# Antibody edits against a UBP-type domain-containing protein

This site on a UBP-type domain-containing protein posed a mixed chemical problem. A binder had to accommodate the flexible, positively charged lysines of a helix while covering nonpolar side chains on the neighbouring loops. All structures and binding outcomes here were predicted by a model, not measured.

Target sequence: MPKKDQQDQCEHISQADLEKSGNTEGCEECEKTGSDWVHLRLCLTCGHVGCCDASRNKHGTKHFKNTMHPAIRSFEPGESWKWCFVDEIFVE

Starting antibody Fv: VH: EVQLVQSGAEVKKPGASVKVSCKASGYTLTSYNMHWVRQAPGQGLEWIGGIDPKHGITIYRRKFQGRVTMTADTSTSTVYMELSSLRSEDTAVYYCARNEHGNPGYWGQGTLVTVSS VL: DVQVTQSPSSLSASVGDRVTITCRSSQSLYFSENEYELSWYLHKPGKAPQLLIYEGSNRFSGVPDRFSGSGSGTDFTLTISSLQPEDFATYYCMQWYTAKPTFGQGTKVEIK

The two are predicted to dock like this:
């Protein structure tokens, strides 16, 4: 049996829709302006796709500040980790 | 016109609870998040937490975790903040404020909560 | 934790004066080009606080041109170019660079 997941210590991730579909293929805001991103993040509350904090515009984090939606997952191929902005934890 | 109207002043004894309401008008409640901020006498502003009324998601400052509950009633366009196990240090004016660009932007008029024995 | 500290704690000024208030952060609030996670508020006793400046330098809707925000990194300034009678109040900076916002301790602007 796998070890108890850190997800059980964060209600925001444990209550999130882990199967949430992305609303866009790329960063929604960057696509509107023609800007670049490095990596993508998916909001597990509403499906917003935003760029990561290594990106110039950091739209994923801006989305959290605008919506208070606490949980994201990586939207990169082969990555399954989640992040909670409120509890500041990663869940693999 | 965006308007946030809060419930009236309250006087409570230590150990009691208080529930402050914030009725929103001029917009759809579920379109914006709500902050709660307080100011104790002679002190600065202190953020308590916030709520996403659409999804029921809440964020609380750690010092209030376990004592504060924020809820929303979309049918009445009202958010609530309940603070339990009151202490004299909780005497303050409590404000709701609509989130604007990641900031408390439009504010309610404030609700004085006095905790005295 | 990110802390923001204002200076001065209070000041006295006359109508028409140029007033500056500073806010210093314990770490950089840089978010992106021309965007810092710092905002400024005005608060009068018995009134609700008012958002003046967000993202370091953007005036909120309805805020007069005499209010401006500037600075970068850890050092930020609110400037009132010509103080008006309605500007006597306490001013707060706020950061939301981390998961939860914190306010500075406030700067009281009093009439001389």
């Amino acid at each position: 049996m796998p070890k108890k997941d850190q997800q059980d210590q964060c209600e925001h991730i444990s209550q999130a829709d882990l199967e949430k579909s992305g609303n866009t293929e790329g960063c929604e805001e960057c696509e509107k302006t023609g800007s670049d991103w490095v990596h993508l993040r998916l909001c597990l509350t509403c499906g917003h796709v935003g760029c990561c904090d290594a990106s110039r515009n950091k739209h994923g984090t801006k989305h959290f500040k605008n919506t208070m939606h606490p949980a994201i997952r990586s939207f990169e191929p082969g990555e399954s980790w989640k992040w909670c902005f409120v509890d500041e934890i990663f869940v693999e | 016109e965006v308007q946030l109207v809060q419930s009236g002043a309250e006087v409570k004894k230590p150990g009691a609870s208080v529930k402050v309401s914030c009725k929103a008008s001029g917009y759809t409640l579920t379109s914006y998040n709500m902050h709660w901020v307080r100011q104790a006498p002679g002190q600065g502003l202190e953020w308590i937490g916030g709520i996403d009324p659409k999804h029921g998601i809440t964020i609380y400052r750690r010092k209030f975790q376990g004592r504060v509950t924020m809820t929303a009633d979309t049918s009445t366009s009202t958010v609530y903040m309940e603070l339990s196990s009151l202490r004299s240090e909780d005497t303050a004016v409590y404000y709701c404020a609509r989130n604007e660009h990641g900031n408390p932007g439009y504010w309610g008029q404030g609700t004085l909560v006095t905790v005295s024995s | 934790d990110v802390q923001v500290t204002q200076s001065p704690s209070s000041l006295s000024a006359s109508v028409g004066d140029r007033v500056t208030i500073t806010c210093r952060s314990s770490q950089s609030l840089y978010f992106s080009e021309n965007e810092y996670e710092l905002s400024w508020y005005l608060h009068k006793p018995g009134k609700a606080p008012q958002l003046l400046i967000y993202e370091g330098s953007n005036r909120f809707s309805g805020v007069p041109d005499r209010f401006s925000g500037s600075g970068s990194g850890t050092d930020f300034t609110l400037t009132i170019s010509s103080l008006q009678p309605e500007d006597f109040a306490t001013y707060y900076c706020m950061q939301w660079y981390t998961a939860k916002p914190t306010f500075g301790q406030g700067t009281k602007v009093e009439i001389k």

HC and LC mark the antibody's heavy and light chains, each numbered sequentially; unmarked residues are the target's. Each trial edited the best design so far, called the reference, and only improvements were carried forward.

## The light chain and the lysines

In trial 1, LC E33W left predicted binding unchanged. The CDR-L1 glutamate had only grazed Arg56, whereas tryptophan lay against it and hydrogen-bonded to Asn57. LC Glu37 lost its packing on Lys65, and the new contacts brought no net benefit.

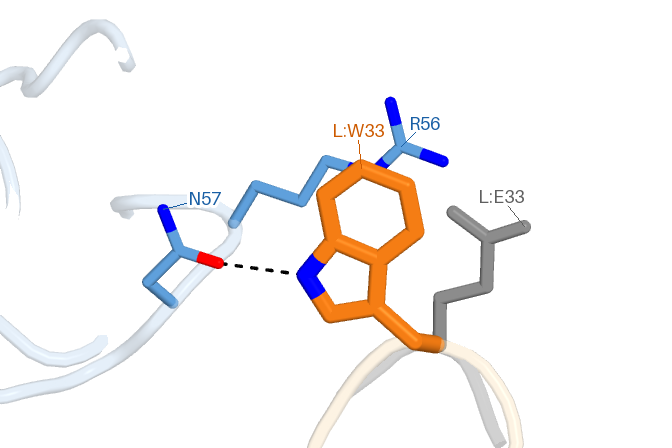
LC E33W beside Arg56 and Asn57, with the old side chain gray, the new one orange and target residues blue. In every panel, a dashed line is a polar contact in that particular model; a bond that most other predictions lack is treated as absent in the text.

Trial 2, LC F31Y + LC E35Q, reduced predicted binding. Tyrosine kept the phenylalanine's contacts and added hydrogen bonds to the target backbone, but glutamine replaced a salt bridge to Lys62 with a hydrogen bond. The lost charge may have outweighed the additions, though neither edit was tested alone.

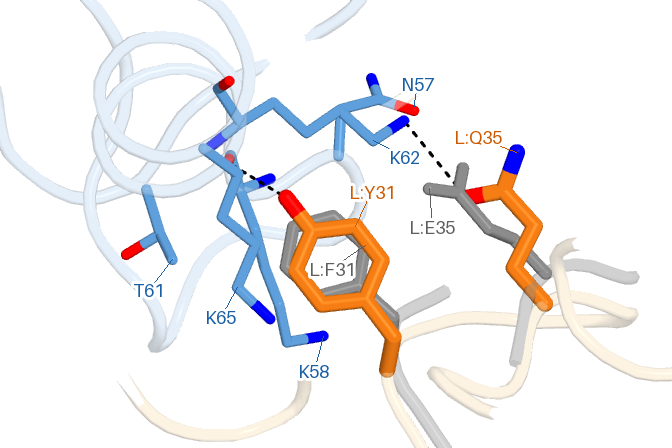
LC F31Y + LC E35Q near Lys58, Thr61 and Lys62.

LC F31D + LC Y97L, trial 3, was expected to reduce affinity. Aspartate formed a salt bridge with Lys62 but gave up packing on Lys58 and Thr61, while the CDR-L3 leucine's backbone bonded to Lys65. LC Glu55 lost its own bridge to Lys62, suggesting that one acid had merely displaced another.

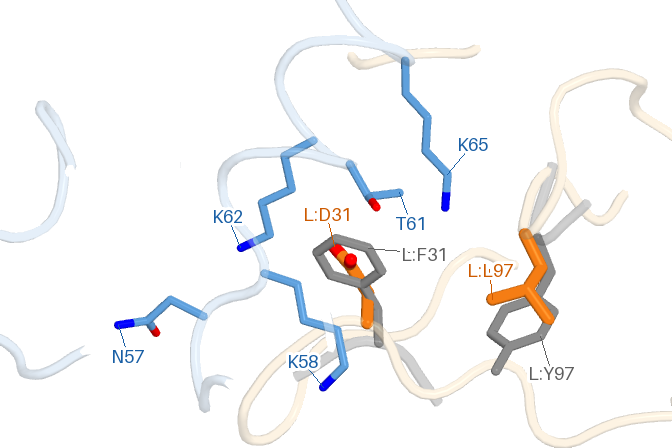
LC F31D + LC Y97L near Lys58, Thr61, Lys62 and Lys65.

With LC Y30F + LC Y97F in trial 4, predicted binding stayed about the same. These rings only skimmed Lys58 and Lys65, respectively, before and after, so their hydroxyls probably contributed little.

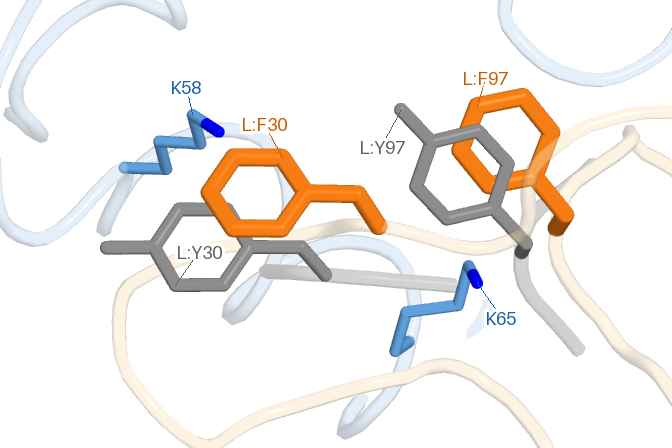
LC Y30F + LC Y97F beside Lys58 and Lys65.

## CDR-H2 and the light-chain loops

Trial 5, HC H55Y + LC E37D, improved predicted binding and became the reference. In CDR-H2, histidine had rested on Thr45 alone, while the larger tyrosine also reached Cys46 and His69. The shorter CDR-L1 acid kept its salt bridge to Lys65 but lost the one to Lys62. Either edit could have supplied the gain.

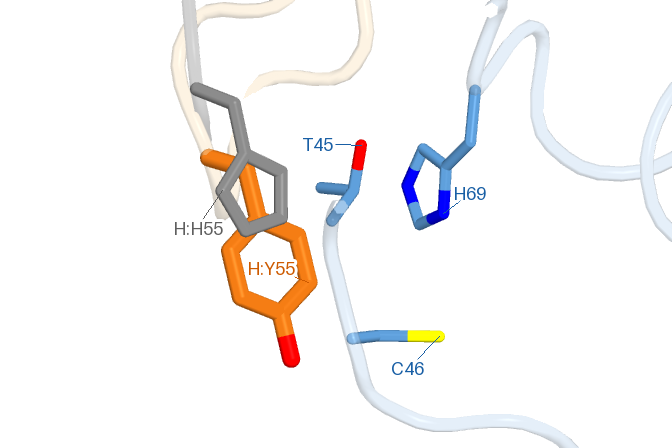
HC H55Y beside Thr45, Cys46 and His69.

In trial 6, LC F31L + LC W96N was expected to enhance affinity, and both edits were kept. Leucine packed only on Lys62, where phenylalanine had covered four residues. Asparagine gave up tryptophan's packing on Lys65, but both positions retained their backbone hydrogen bonds. HC Asn99 gained a bond to the Lys65 backbone, so less bulk may have let the helix settle against CDR-H3.

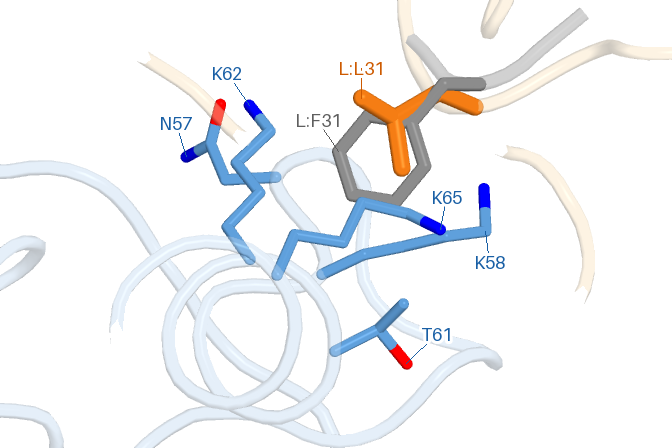
LC F31L near Lys58, Thr61, Lys62 and Lys65.

## CDR-H2 and the target loops

HC Y55L + HC I57E, trial 7, greatly reduced predicted binding. Leucine lost the Cys46 contact, and glutamate scarcely reached Pro70, where isoleucine had covered Thr45, His69 and Pro70. A carboxylate is costly to strip of water and probably suited this patch poorly.

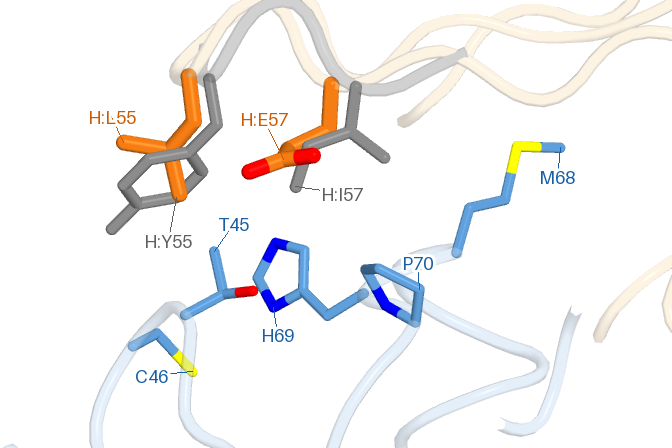
HC Y55L + HC I57E near Thr45, Cys46, His69 and Pro70.

Trial 8, HC Y55T + HC I59W, was expected to reduce affinity sharply. Threonine made no lasting contact, and tryptophan kept isoleucine's contacts with Met68 and Val86 but lost Phe64. HC Asp52 lost its hydrogen bond to His69, and HC Ile57 left Thr45 and His69, suggesting that the bulky indole had displaced the loop.

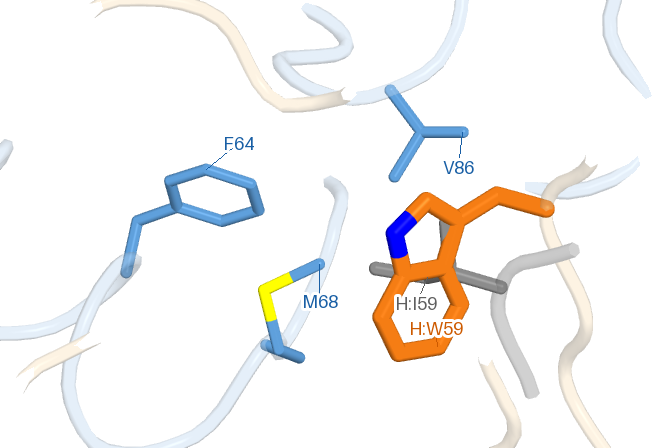
HC I59W beside Phe64, Met68 and Val86.

In trial 9, HC Y55T + LC E33D left predicted binding unchanged. Threonine gave up nearly all the tyrosine's contacts, while aspartate kept a salt bridge to Arg56 and added packing there. Unless that packing compensated substantially, HC I59W was the likelier cause of trial 8's loss.

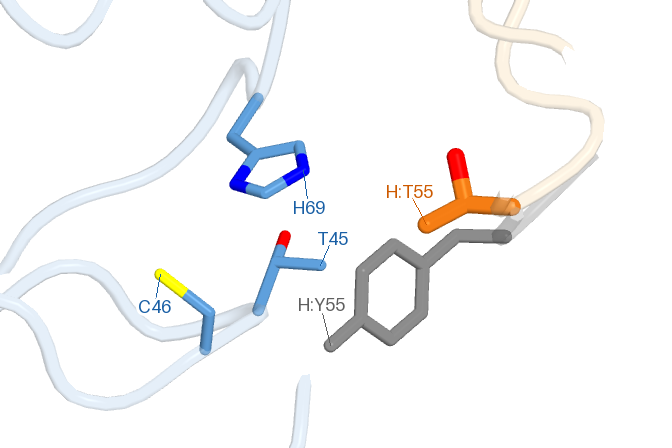
HC Y55T beside Thr45, Cys46 and His69.

HC I57P alone reduced predicted binding in trial 10. Proline retained Thr45 and Pro70 but lost His69, and HC Asn99 lost its bond to the Lys65 backbone. Proline's shorter reach and constrained backbone may both have spoiled the fit.

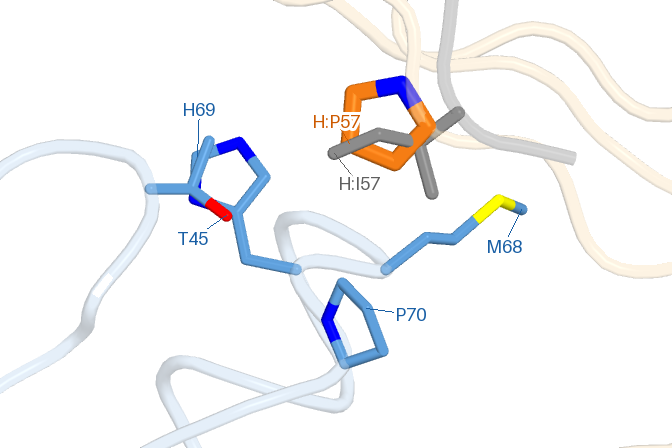
HC I57P near Thr45, His69 and Pro70.

## Along the helix to Met68

Trial 11, HC G105A + LC L31F, had no clear effect on predicted binding. Neither glycine nor alanine at this CDR-H3 position made steady contact. Phenylalanine regained its broad packing but lost the backbone bond to Lys58. This tolerance hinted that LC W96N had mattered more in trial 6.

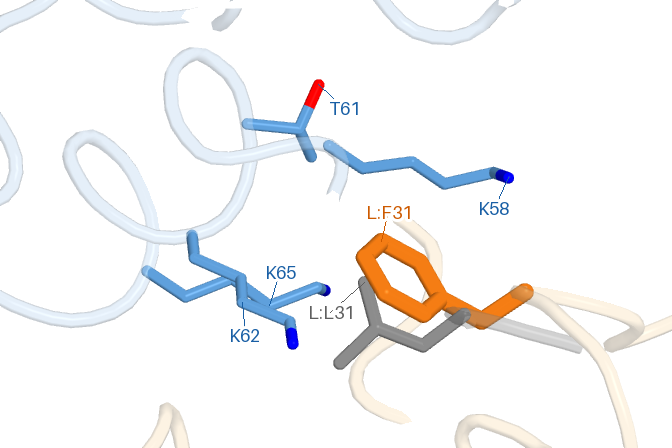
LC L31F beside Lys58, Thr61, Lys62 and Lys65.

With HC G102V + LC N96E in trial 12, predicted binding was reduced. Valine pressed on Lys65 and Asn66, which glycine had only brushed, and glutamate kept asparagine's backbone bond to Lys65. HC Asn99 lost its bond to the Lys65 backbone, perhaps because the larger side chains held the helix away.

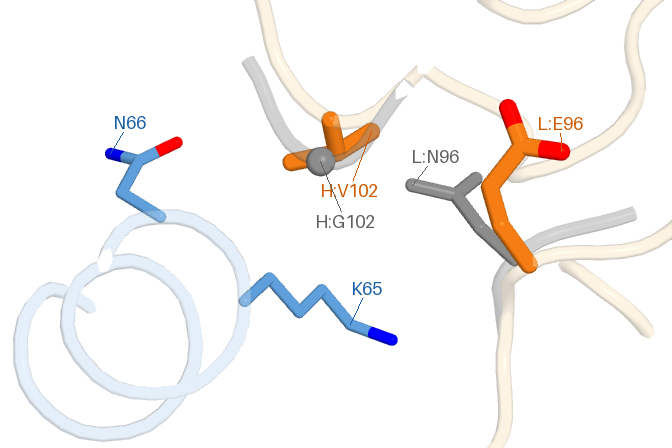
HC G102V + LC N96E beside Lys65 and Asn66.

HC N33A, trial 13, was expected to enhance affinity and joined the reference. In CDR-H1, alanine kept the Met68 contact but surrendered asparagine's packing and hydrogen bond at Thr67. HC Gly102 gained a backbone-to-backbone bond with Lys65, and HC Asp52 packed against His69. The smaller side chain seemingly allowed a closer approach.

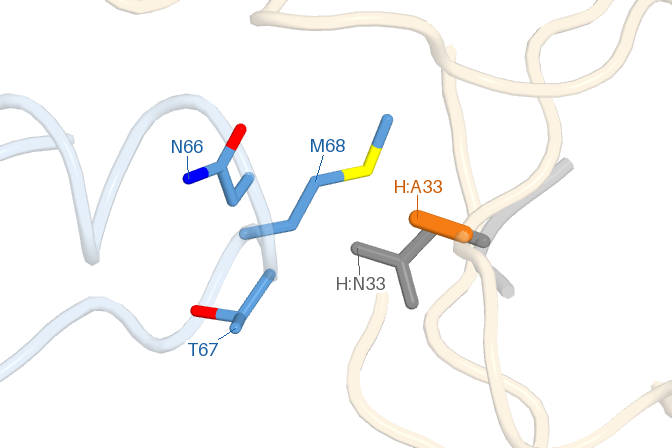
HC N33A beside Asn66, Thr67 and Met68.

In trial 14, LC E35D + LC D37E left predicted binding unchanged. Exchanging the acids' lengths broke their salt bridges to Lys62 and Lys65. New packing by LC Leu31 on Lys58 and Thr61, and a backbone bond from LC Tyr97 to Lys65, may have compensated.

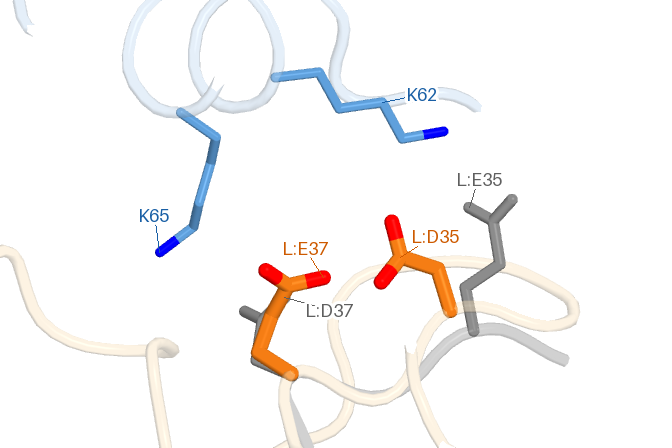
LC E35D + LC D37E beside Lys62 and Lys65.

## Around Phe64, Met68 and Val86

Trial 15, HC I59V + LC A99Y, reduced predicted binding. Valine kept only Val86, losing Phe64 and Met68. In CDR-L3, tyrosine contacted Phe64 and Lys65 where alanine had met Phe64 and Val86. Poorer coverage of this hydrophobic patch was a plausible cause, and either edit could have contributed.

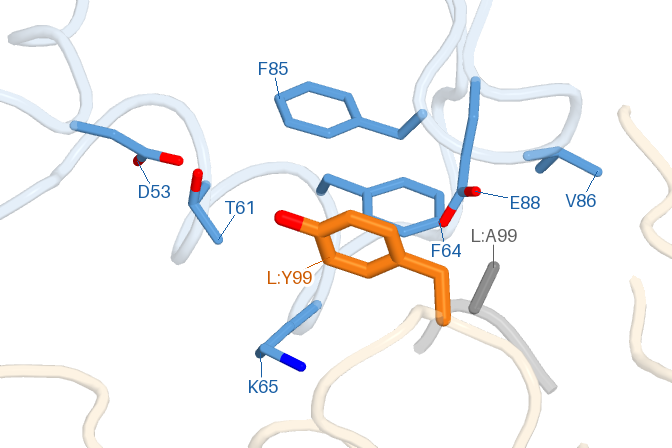
LC A99Y near Phe64, Lys65, Val86 and Glu88.

After HC Y55H + LC T98I in trial 16, predicted binding was about the same. Histidine touched only Thr45, and isoleucine, like the threonine before it, made only glancing contacts. This cast doubt on the tyrosine's extra reach as the explanation for trial 5.

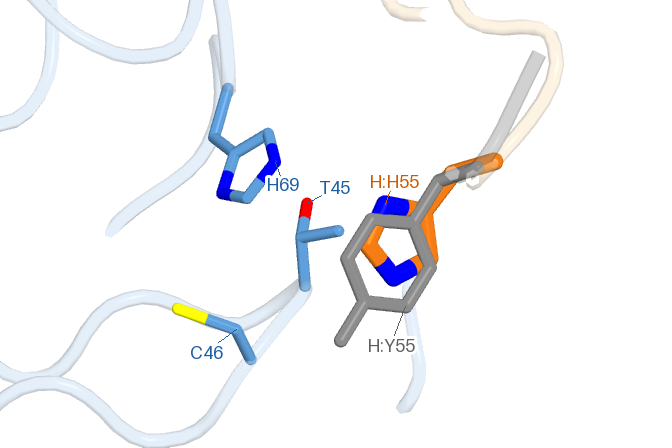
HC Y55H beside Thr45, Cys46 and His69.

In trial 17, HC A33L was expected to reduce affinity. Leucine kept Met68 and added Asn66, but HC His35 lost Met68, HC Asp52 lost its packing on His69, and HC Asn99 no longer bonded to the Asn66 backbone. The extra bulk apparently disturbed its neighbours.

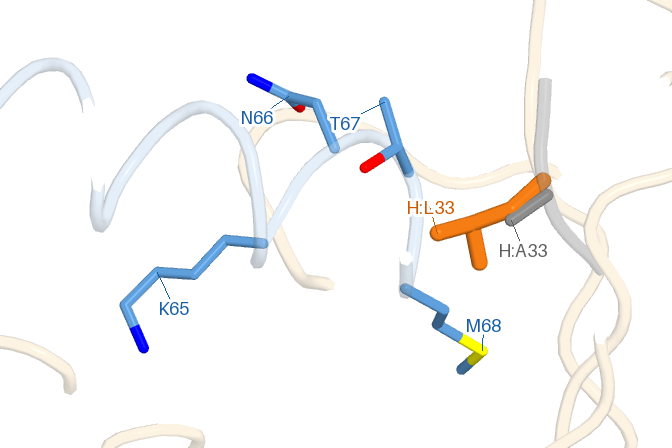
HC A33L near Asn66, Thr67 and Met68.

## The whole interface

The best design was the reference from trial 13, carrying HC N33A + HC H55Y + LC F31L + LC E37D + LC W96N. Its predicted binding was greatly improved over the start, and its interface was modelled with confidence.

Final sequences: VH: EVQLVQSGAEVKKPGASVKVSCKASGYTLTSYAMHWVRQAPGQGLEWIGGIDPKYGITIYRRKFQGRVTMTADTSTSTVYMELSSLRSEDTAVYYCARNEHGNPGYWGQGTLVTVSS VL: DVQVTQSPSSLSASVGDRVTITCRSSQSLYLSENEYDLSWYLHKPGKAPQLLIYEGSNRFSGVPDRFSGSGSGTDFTLTISSLQPEDFATYYCMQNYTAKPTFGQGTKVEIK

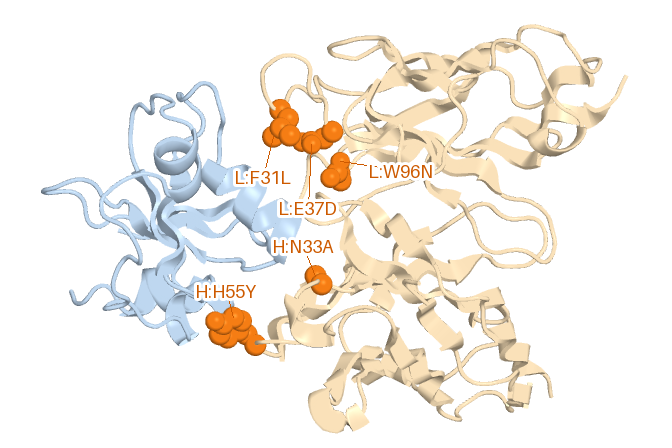
The final complex, with the target pale blue, the binder pale orange and side chains that differ from the start as orange spheres.

The predictions favored medium-sized hydrophobic side chains in CDR-H2: HC Ile57 over Thr45, His69 and Pro70, and HC Ile59 over Phe64, Met68 and Val86. Near the helix they favored small residues, most clearly HC Ala33, which outperformed both asparagine and leucine. Paired edits suggested the same for HC Gly102, LC Asn96 and LC Ala99. Compact side chains probably helped CDR-H3 hydrogen-bond to the backbone of Lys65 and Asn66.

Acids at LC positions 35 and 37 complemented the lysines, although their exact salt bridges appeared dispensable. LC position 31 accepted leucine or phenylalanine, and HC position 55 tolerated tyrosine, histidine or threonine. The predictions argued against proline at HC position 57 and, from paired edits only, against glutamate there, resizing HC Ile59, or adding bulk where CDR-H3 and CDR-L3 met the helix.